Antibody recognition of a SepF helix face: a worked sequence of substitutions

Target, cell division protein SepF from Synechococcales (possibly one domain of it): MNQFTQERSQELLVIRPQTVTEGMSAVLAVRSQKTVVLDLSGMDRAQAQRTADFVSGGVRAVDGEEHRLGEHVFLMTPAGVQVTLN

Starting antibody Fv, heavy chain (HC) and light chain (LC): VH: EVQLVESGGDLVKPGGSLKLSCAASGFTFSDSGMSWVRQTPDKRLEWVATIGLDEFMIYYPDTVKGRFTISRDNAKNTLYLQMSSLKSEDTAMYYCTRDPEGGYYYFSGMEYWGQGTSVTVSS VL: NIMMTQSPSSLAVSAGEKVTMNCKSSQSLFDSVIQKNFLAWYQQKPGQSPKLLIYWASTRASGVPDRFTGSGSGTDFTLTISSVQTEDLAVYYCHQSYQPRLQTFGGGTKLEIK

Co-folded model of the target and the binder:
Amino acid sequence: MNQFTQERSQELLVIRPQTVTEGMSAVLAVRSQKTVVLDLSGMDRAQAQRTADFVSGGVRAVDGEEHRLGEHVFLMTPAGVQVTLN
Amino acid sequence: EVQLVESGGDLVKPGGSLKLSCAASGFTFSDSGMSWVRQTPDKRLEWVATIGLDEFMIYYPDTVKGRFTISRDNAKNTLYLQMSSLKSEDTAMYYCTRDPEGGYYYFSGMEYWGQGTSVTVSS
Amino acid sequence: NIMMTQSPSSLAVSAGEKVTMNCKSSQSLFDSVIQKNFLAWYQQKPGQSPKLLIYWASTRASGVPDRFTGSGSGTDFTLTISSVQTEDLAVYYCHQSYQPRLQTFGGGTKLEIK
Repeated sequence: MNQFTQERSQELLVIRPQTVTEGMSAVLAVRSQKTVVLDLSGMDRAQAQRTADFVSGGVRAVDGEEHRLGEHVFLMTPAGVQVTLN
Repeated sequence: EVQLVESGGDLVKPGGSLKLSCAASGFTFSDSGMSWVRQTPDKRLEWVATIGLDEFMIYYPDTVKGRFTISRDNAKNTLYLQMSSLKSEDTAMYYCTRDPEGGYYYFSGMEYWGQGTSVTVSS
Repeated sequence: NIMMTQSPSSLAVSAGEKVTMNCKSSQSLFDSVIQKNFLAWYQQKPGQSPKLLIYWASTRASGVPDRFTGSGSGTDFTLTISSVQTEDLAVYYCHQSYQPRLQTFGGGTKLEIK
């Protein structure tokens, strides 16, 4: 009796960090197979840049994807998640 | 006033190594993304490497990946390019550039360029 | 990689003439979310480093004379010099940063002044 496919409830997390440390949690969430909306609008430019750089590197390390949704807003997905932007 | 001054270019043999430096002044270096761009003898421009505000965001084209290492020392306001396994096609003028947006949101252009440092790879 | 093709490869004009040069990308450079084309133009005079002229396809960089105009969107871009001056002798490069991790330059257009 093998269940070789398992439907996981897609959990979508919205993370609006005010610090780089709060933003780092986006990487852990993607590693846990969650989709993340990362909203950097609450951060000054330099800290938003550091957060985006860290999260981008961490998401890429697990073969995830990142997509821009707005000037300060990014979608981070685990590997295998299909994203269509219209 | 923004200044970028490259150094360390030299004549080297194929397979050799060389480390380039770029001294930065006139801006908050730690808040700027930085890149290396090279110009080959036929005057073509090639992007070589980009580094974000720290060392999390580092990118290379396939032509240099595995052979070149970009790094920065924010305490010294200095950008580096460590080159190894050099080939004749690496012969170029190497420019240090500042990217004000750092690549995390969008790119507005390489507004500041150094004077370049010349690298020749020849037997 | 996004290929950037510039045309013509060279041209010669008299001072005061209008010059148009083209840059074509193999993929669209337009980001509909932020409403920008990630296309820049650089000028390189003999013996000098490149200088940014235009970014986001049509925005002049600081200190660039009004005679320089960038236009176009998507895959087709144009740099126009409305009245060429003798100091405009240079090679002009287009550059895409739509893929900031795989940036590419066009091959250049050499402008000579008769």

SepF belongs to the bacterial cell division machinery. Every structure and every binding outcome discussed here is computed; nothing has been measured, and whether any of these antibodies really binds is unknown. Residues marked HC or LC belong to the binder, all others to the target, and numbering runs sequentially along each chain.

The site is mostly helical. Arg45, Ala46, Gln49, Arg50, Asp53 and Phe54 offer a mixture of positive charge, small nonpolar surface, one acid and one aromatic ring, with Met24 nearby. Arg68, Leu69 and Gly70 form a strand edge, and Glu71 and His72 sit in a loop. In the starting model, the second heavy-chain loop (CDR-H2) lies along the helix, the third (CDR-H3) reaches toward the strand and loop, and the light chain covers Arg68 to Gly70 and the region around Arg60. Each mutant below is compared with the incumbent, the best design so far.

The first mutant combines HC Asp54 to Gln, HC Glu101 to Asp and LC Arg101 to Leu. HC Asp54 forms a salt bridge with Arg50, HC Glu101 lies near Arg45 and Gln49, and LC Arg101 hydrogen-bonds Ser56 and pairs with Glu66, though it also sits close to the like-charged Arg60. This mutant is predicted to bind worse, and the incumbent stays. The model settles on no reliable placement, so no new contacts can be read. A likely factor is that Gln and Leu, both neutral, cannot form the two salt bridges.

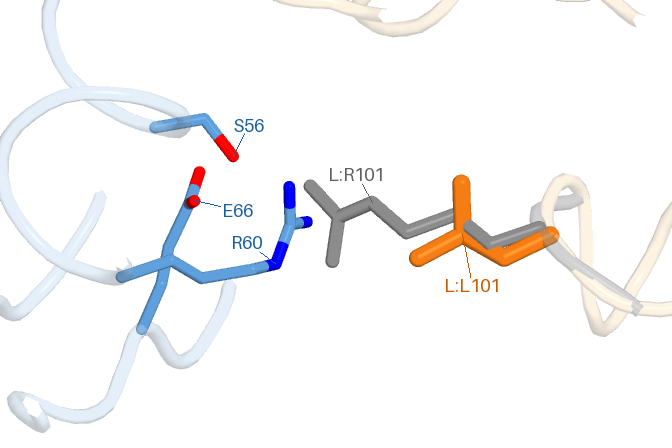
Close-up of LC Arg101 to Leu near Ser56, Arg60 and Glu66, with the old side chain gray, the new one orange and the target's residues blue. The close-ups each come from a single predicted structure, whose polar contacts are dashed; the text counts only contacts that most of the models share.

Next come HC Met57 to Leu and LC Asp31 to Glu. HC Met57 packs against Asp53, while LC Asp31 has no steady contact. The mutant is predicted to bind better and becomes the incumbent. HC Leu57 keeps the contact with Asp53, and LC Glu31 comes only marginally near Arg68. Elsewhere HC Phe56 gains Met24 and HC Tyr59 loses Arg60. Leu preserves the nonpolar character of position 57, but the contacts do not show which substitution helps.

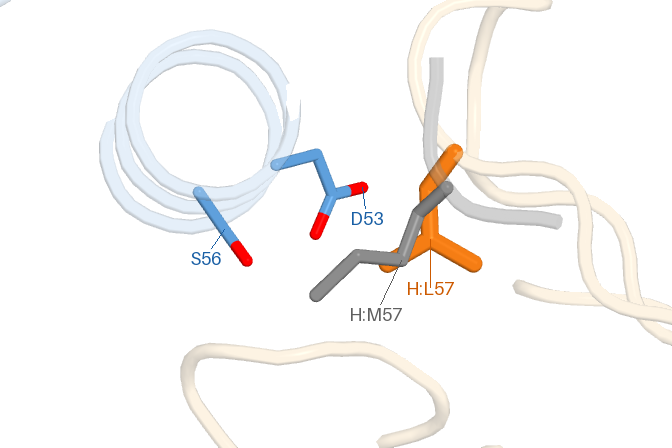
Close-up of HC Met57 to Leu with Asp53 and Ser56.

The next mutant carries HC Gly52 to Leu, HC Phe56 to Arg and HC Tyr59 to Ala. HC Phe56 packs on Met24, Asp53 and Phe54; HC Gly52 and HC Tyr59 only graze Asp53 and Ser56. Binding is predicted to be far worse, so the incumbent is kept. The mutant's arrangement is too uncertain to describe. Losing the aromatic ring at 56 may matter, but three changes at once leave the blame unassigned.

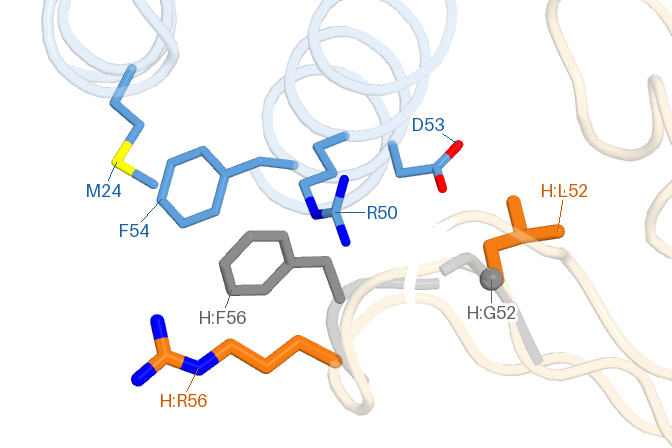
Close-up of HC Phe56 to Arg and HC Gly52 to Leu, laid onto the earlier design's pose, with Met24, Arg50, Asp53 and Phe54.

Now consider HC Ser30 to Tyr, HC Phe56 to Ile and LC Val33 to Gln. HC Ser30 uses its backbone to hydrogen-bond Arg50, HC Phe56 packs as before, and LC Val33 packs on Arg68, Leu69 and Gly70. The incumbent survives: this mutant is predicted to bind far worse, with no dependable contacts to inspect. One plausible contributor is the polar Gln, which suits the surface of Leu69 less well than Val does.

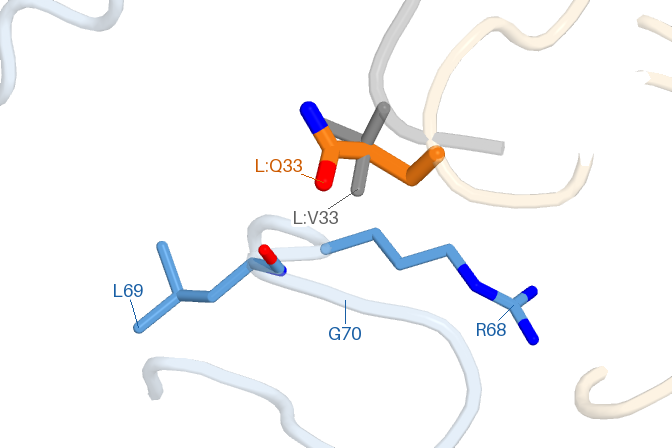
Close-up of LC Val33 to Gln with Arg68, Leu69 and Gly70.

Another triple mutant has HC Ser30 to Val, HC Gly102 to Ser and HC Tyr106 to Phe. HC Ser30 makes its backbone bond to Arg50, HC Gly102 lies at the edge of Gln49, and HC Tyr106 packs on Arg45 and Glu71 while hydrogen-bonding Glu71. Again the mutant is predicted to bind far worse and is set aside. Its interface is unresolved. Phe lacks the hydroxyl of Tyr, so a weaker link to Glu71 is possible, though not isolated.

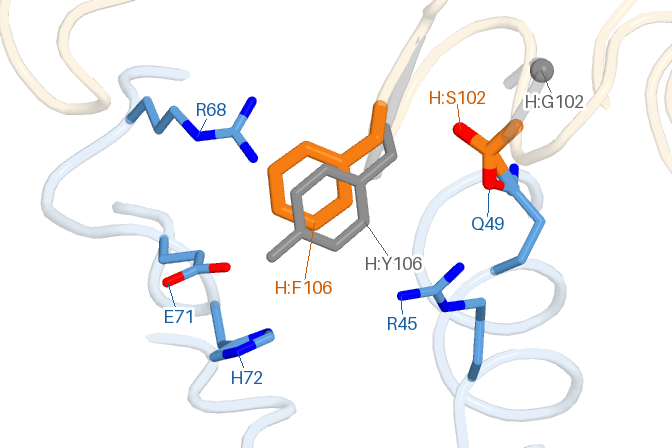
Close-up of HC Tyr106 to Phe and HC Gly102 to Ser with Arg45, Gln49, Arg68, Glu71 and His72.

The following mutant joins HC Asp54 to Ser, HC Leu57 to Gln and HC Gly103 to Asp. Before the change, HC Asp54 pairs with Arg50, HC Leu57 packs on Asp53, and HC Gly103 sits just within reach of Gln49 and Asp53. Predicted binding is far worse and the incumbent remains. No trustworthy contacts emerge. Ser carries no charge to answer Arg50, which may account for part of the loss.

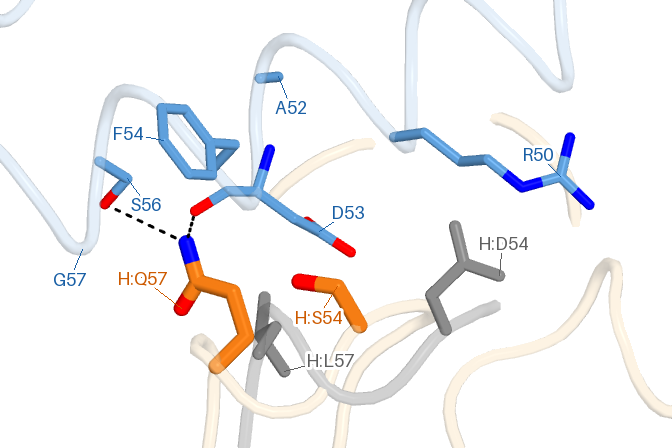
Close-up of HC Leu57 to Gln and HC Asp54 to Ser with Arg50, Ala52, Asp53, Phe54, Ser56 and Gly57.

HC Leu53 to Ile, HC Asp54 to Asn and HC Gly102 to Asp are tried together. HC Leu53 packs on Ala46, Gln49 and Arg50, HC Asp54 holds its salt bridge, and HC Gly102 has only a marginal contact with Gln49. The result is a mutant predicted to bind far worse, and it is not carried forward. Its placement is unclear. Asn is close to Asp in size but neutral, so the missing charge opposite Arg50 is a reasonable suspect.

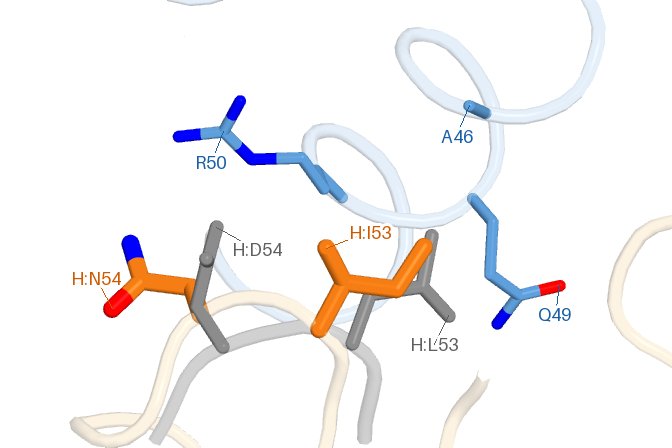
Close-up of HC Leu53 to Ile and HC Asp54 to Asn with Ala46, Gln49 and Arg50.

A related mutant has HC Leu53 to Phe, HC Glu101 to Asp and HC Gly102 to Asp. HC Leu53 packs as just described, HC Glu101 forms a salt bridge with Arg45 and a backbone hydrogen bond to Gln49, and HC Gly102 remains peripheral. This too is predicted to bind far worse, leaving the incumbent in place. The model gives no firm view of the new contacts. Phe is bulkier than Leu and may fit poorly over Ala46 and its neighbors, but the other two changes could also contribute.

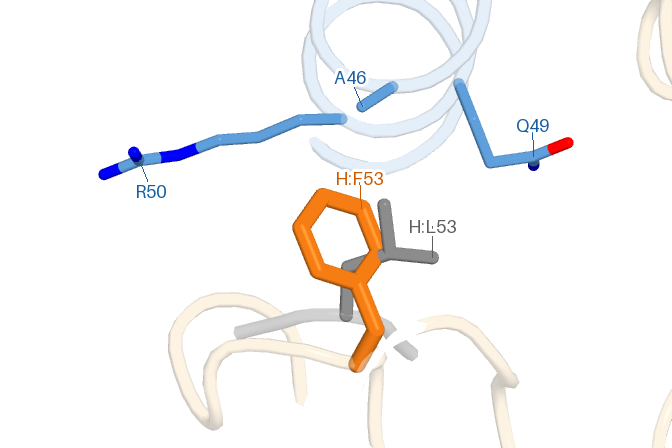
Close-up of HC Leu53 to Phe with Ala46, Gln49 and Arg50.

With HC Phe56 to Ile and HC Tyr106 to Lys, both old residues are well engaged: HC Phe56 with Met24, Asp53 and Phe54, HC Tyr106 with Arg45 and Glu71. The mutant is predicted to bind worse, so the incumbent holds. Here the contacts are readable. HC Ile56 keeps only Phe54, and HC Lys106 forms a salt bridge with Glu71. HC Tyr104 also loses Ala52, Asp53 and Ser56. The new ion pair apparently does not repay the lost packing.

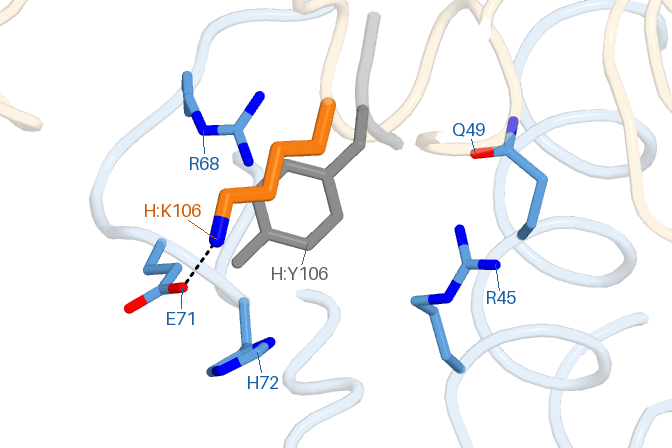
Close-up of HC Tyr106 to Lys with Arg45, Gln49, Arg68, Glu71 and His72.

HC Phe56 to Glu is paired with HC Leu57 to Met. HC Phe56 packs on Met24, Asp53 and Phe54, and HC Leu57 on Asp53. Far worse binding is predicted, and the incumbent is unchanged. The model cannot place this mutant with assurance. Met already occupied position 57 in the starting design, so Glu56 draws more suspicion: it brings negative charge close to Asp53.

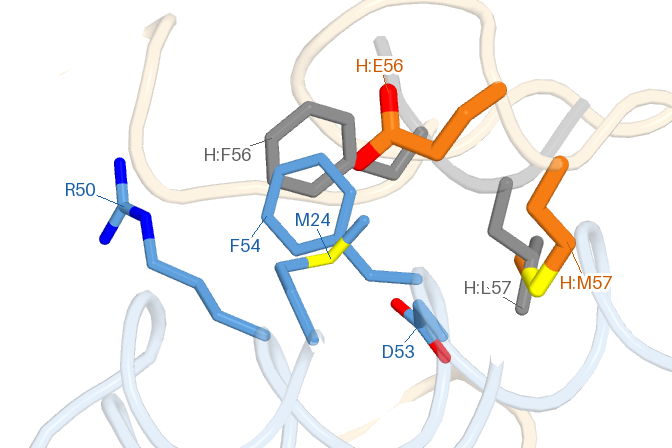
Close-up of HC Phe56 to Glu and HC Leu57 to Met with Met24, Arg50, Asp53 and Phe54.

The next set is HC Leu53 to Val, HC Phe56 to Arg and LC Ile34 to Val. HC Leu53 covers Ala46, Gln49 and Arg50, HC Phe56 covers Met24, Asp53 and Phe54, and LC Ile34 packs on Arg68 and Glu71. The mutant is predicted to bind far worse and is dropped. Its contacts cannot be judged. Val is smaller than either residue it replaces, so reduced packing is a possible cause alongside the loss of the ring at 56.

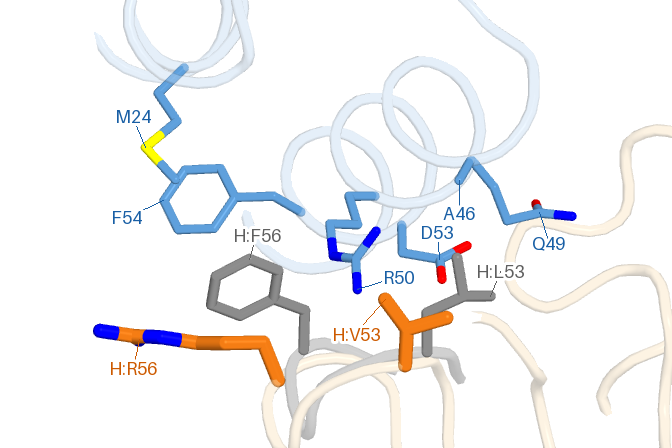
Close-up of HC Phe56 to Arg and HC Leu53 to Val, laid onto the earlier design's pose, with Met24, Ala46, Gln49, Arg50, Asp53 and Phe54.

HC Asp31 to Asn, HC Phe56 to Tyr and HC Gly102 to Asp follow. HC Asp31 packs on Ala46 and forms a salt bridge with Arg50, HC Phe56 packs as before, and HC Gly102 barely meets Gln49. This mutant is predicted to bind better and is the new incumbent. HC Asn31 hydrogen-bonds Arg50, HC Tyr56 retains Asp53 and Phe54 but not Met24, and HC Asp102 has no steady contact. HC Leu53 gains a backbone hydrogen bond to Asp53 but loses Ala46; HC Glu101 loses its salt bridge with Arg45; HC Tyr104 exchanges Ala52 for Arg45 and His72. Tyr keeps an aromatic ring while adding polarity, which may suit this mixed surface, though its share of the gain is unknown.

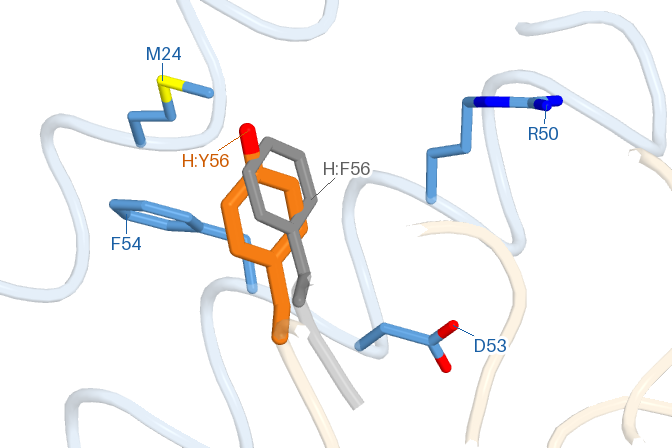
Close-up of HC Phe56 to Tyr with Met24, Arg50, Asp53 and Phe54.

The new incumbent is tested with HC Ser30 to Asp and HC Leu53 to Ile. HC Ser30 gives Arg50 a backbone hydrogen bond; HC Leu53 packs on Gln49 and Arg50 and bonds Asp53 through its backbone. The mutant is predicted to bind far worse and goes no further. No contacts can be assigned with confidence. An acid near Arg50 might look attractive on charge alone, so the known contacts do not explain the size of this loss.

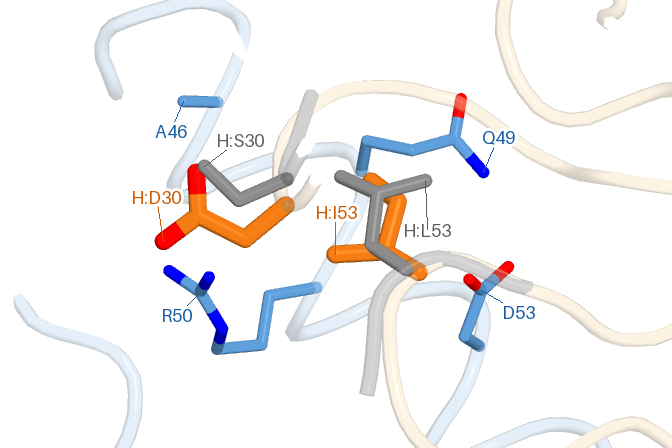
Close-up of HC Leu53 to Ile and HC Ser30 to Asp with Ala46, Gln49, Arg50 and Asp53.

HC Asp54 to Glu comes with LC Phe30 to Leu and LC Gln99 to Ser. HC Asp54 packs on Arg50 and pairs with it; neither light-chain residue has a steady contact. The mutant is predicted to bind better and takes over as incumbent. HC Glu54 preserves both interactions, and the light-chain replacements still touch nothing steadily. HC Leu53 regains Ala46, HC Tyr56 regains Met24 and HC Leu57 adds Ser56, while HC Tyr104 gives up Arg45 and His72. Retained negative charge fits Arg50, but the source of the improvement is not isolated.

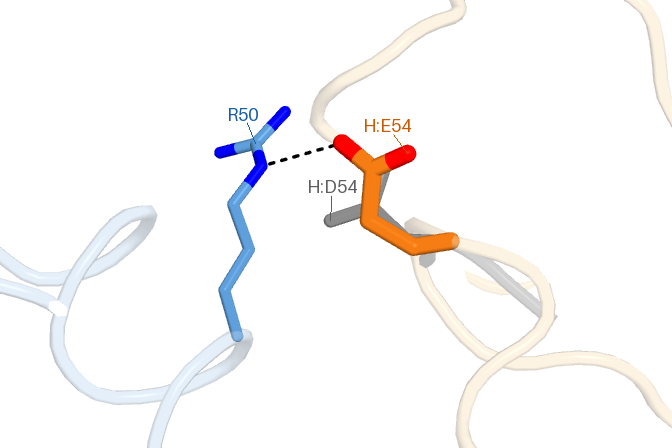
Close-up of HC Asp54 to Glu with Arg50.

HC Pro100 to Phe and LC Arg101 to Asp are examined next. HC Pro100 has no steady contact, while LC Arg101 packs on Arg60 despite the like charge. Predicted binding is worse, and the incumbent stands. Neither new residue makes a steady contact, and HC Leu53 loses Ala46. Asp is much shorter than Arg, which may explain why it fails to reach Arg60 even though their charges are opposite.

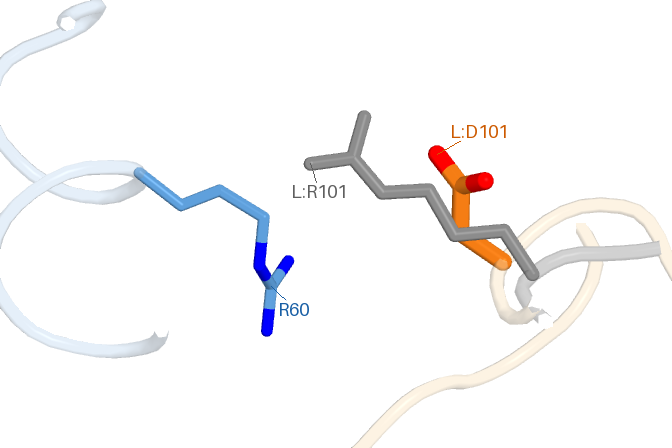
Close-up of LC Arg101 to Asp with Arg60.

In the next mutant, HC Glu101 to Asp accompanies HC Tyr104 to Arg. HC Glu101 makes a backbone hydrogen bond to Arg45; HC Tyr104 makes one to Arg68 and packs on Glu71. The mutant is predicted to bind far worse, and the incumbent is retained. HC Asp101 keeps its backbone bond, but HC Arg104 has no steady contact. HC Tyr56 loses Met24, and HC Tyr105 loses its hydrogen bond to His72. Arg brings positive charge toward Arg68, a plausible reason for the displacement.

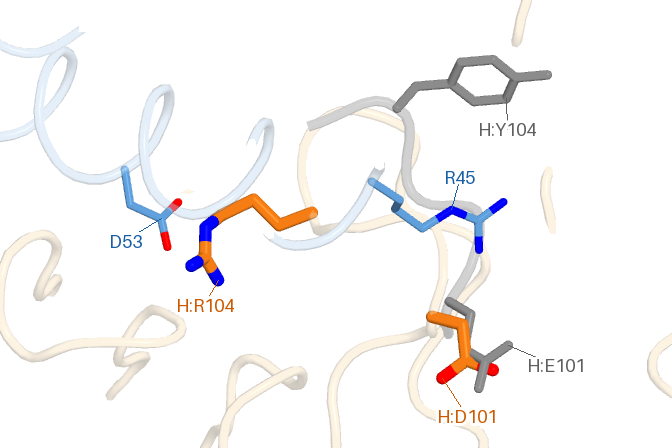
Close-up of HC Tyr104 to Arg and HC Glu101 to Asp, with the old binder laid onto the new pose, showing Arg45 and Asp53.

LC Gln35 to Lys, LC Arg101 to Asp and LC Leu102 to Gly form another combination. Only LC Arg101 has a steady contact beforehand, packing on the like-charged Arg60. The mutant is predicted to bind worse and does not replace the incumbent. None of the three new residues gains a steady contact. Loss of the long Arg side chain is again a candidate cause, but indirect effects of the other two changes cannot be excluded.

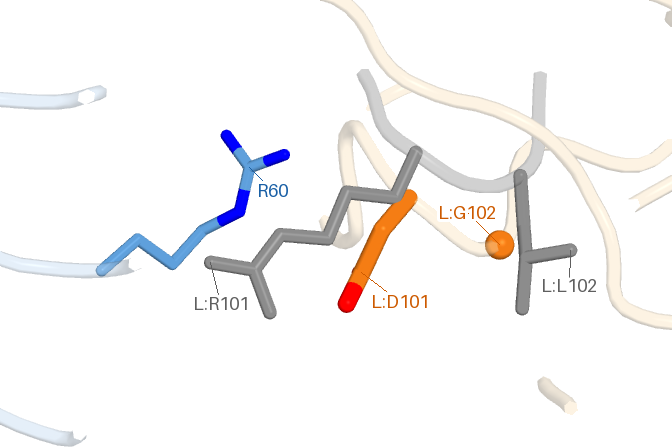
Close-up of LC Arg101 to Asp and LC Leu102 to Gly with Arg60.

The best design overall is therefore the mutant that introduced HC Glu54, LC Leu30 and LC Ser99, built on the two earlier improvements. It is predicted to bind far better than the starting antibody, and its modelled interface is confident.

Final antibody Fv, heavy and light chains: VH: EVQLVESGGDLVKPGGSLKLSCAASGFTFSNSGMSWVRQTPDKRLEWVATIGLEEYLIYYPDTVKGRFTISRDNAKNTLYLQMSSLKSEDTAMYYCTRDPEDGYYYFSGMEYWGQGTSVTVSS VL: NIMMTQSPSSLAVSAGEKVTMNCKSSQSLLESVIQKNFLAWYQQKPGQSPKLLIYWASTRASGVPDRFTGSGSGTDFTLTISSVQTEDLAVYYCHQSYSPRLQTFGGGTKLEIK

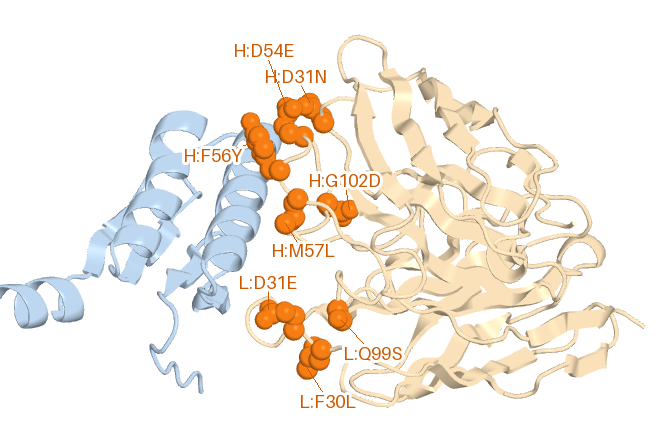
The whole final complex, with the target pale blue, the binder pale orange and the side chains that differ from the start shown as orange spheres.

What does this target want from a binder? The predictions favor an acid at HC 54 opposite Arg50: Asp and Glu both serve, while the mutants with neutral Gln, Ser or Asn all fare worse, always alongside other changes. At HC 53 they favor Leu over Ala46, Gln49 and Arg50; combinations containing Ile, Val or Phe all lose. HC 56 favors an aromatic side chain near Met24, Asp53 and Phe54. Phe works and Tyr appears in an improved mutant, whereas those with Ile, Arg or Glu do worse. HC 57 favors a nonpolar residue against Asp53, with Leu in the best design and Gln in a losing one.

In CDR-H3, HC Tyr105 is a broad anchor, spanning Leu40, Ala48, Gln49, Ala52, His72 and Phe74, though it is never tested by substitution. HC Tyr104 is best kept near Arg68 and Glu71. HC Glu101 is also the safer choice, since each mutant with Asp there loses, but never in isolation. HC Ser30 deserves similar caution: its contact with Arg50 comes from the backbone, yet mutants with Tyr, Val or Asp all do far worse. HC Asp102 occurs in both losing and improved mutants, so it cannot be condemned by itself.

On the light chain, the predictions favor nonpolar Val33 and Ile34 along the strand edge and a long Arg at 101, despite its closeness to Arg60. Simple charge matching is not enough there, as the mutants with Asp show. The general advice is to answer Arg50 with an acid, keep well-fitted nonpolar and aromatic packing along the helix, and avoid trading that packing for a single new charge.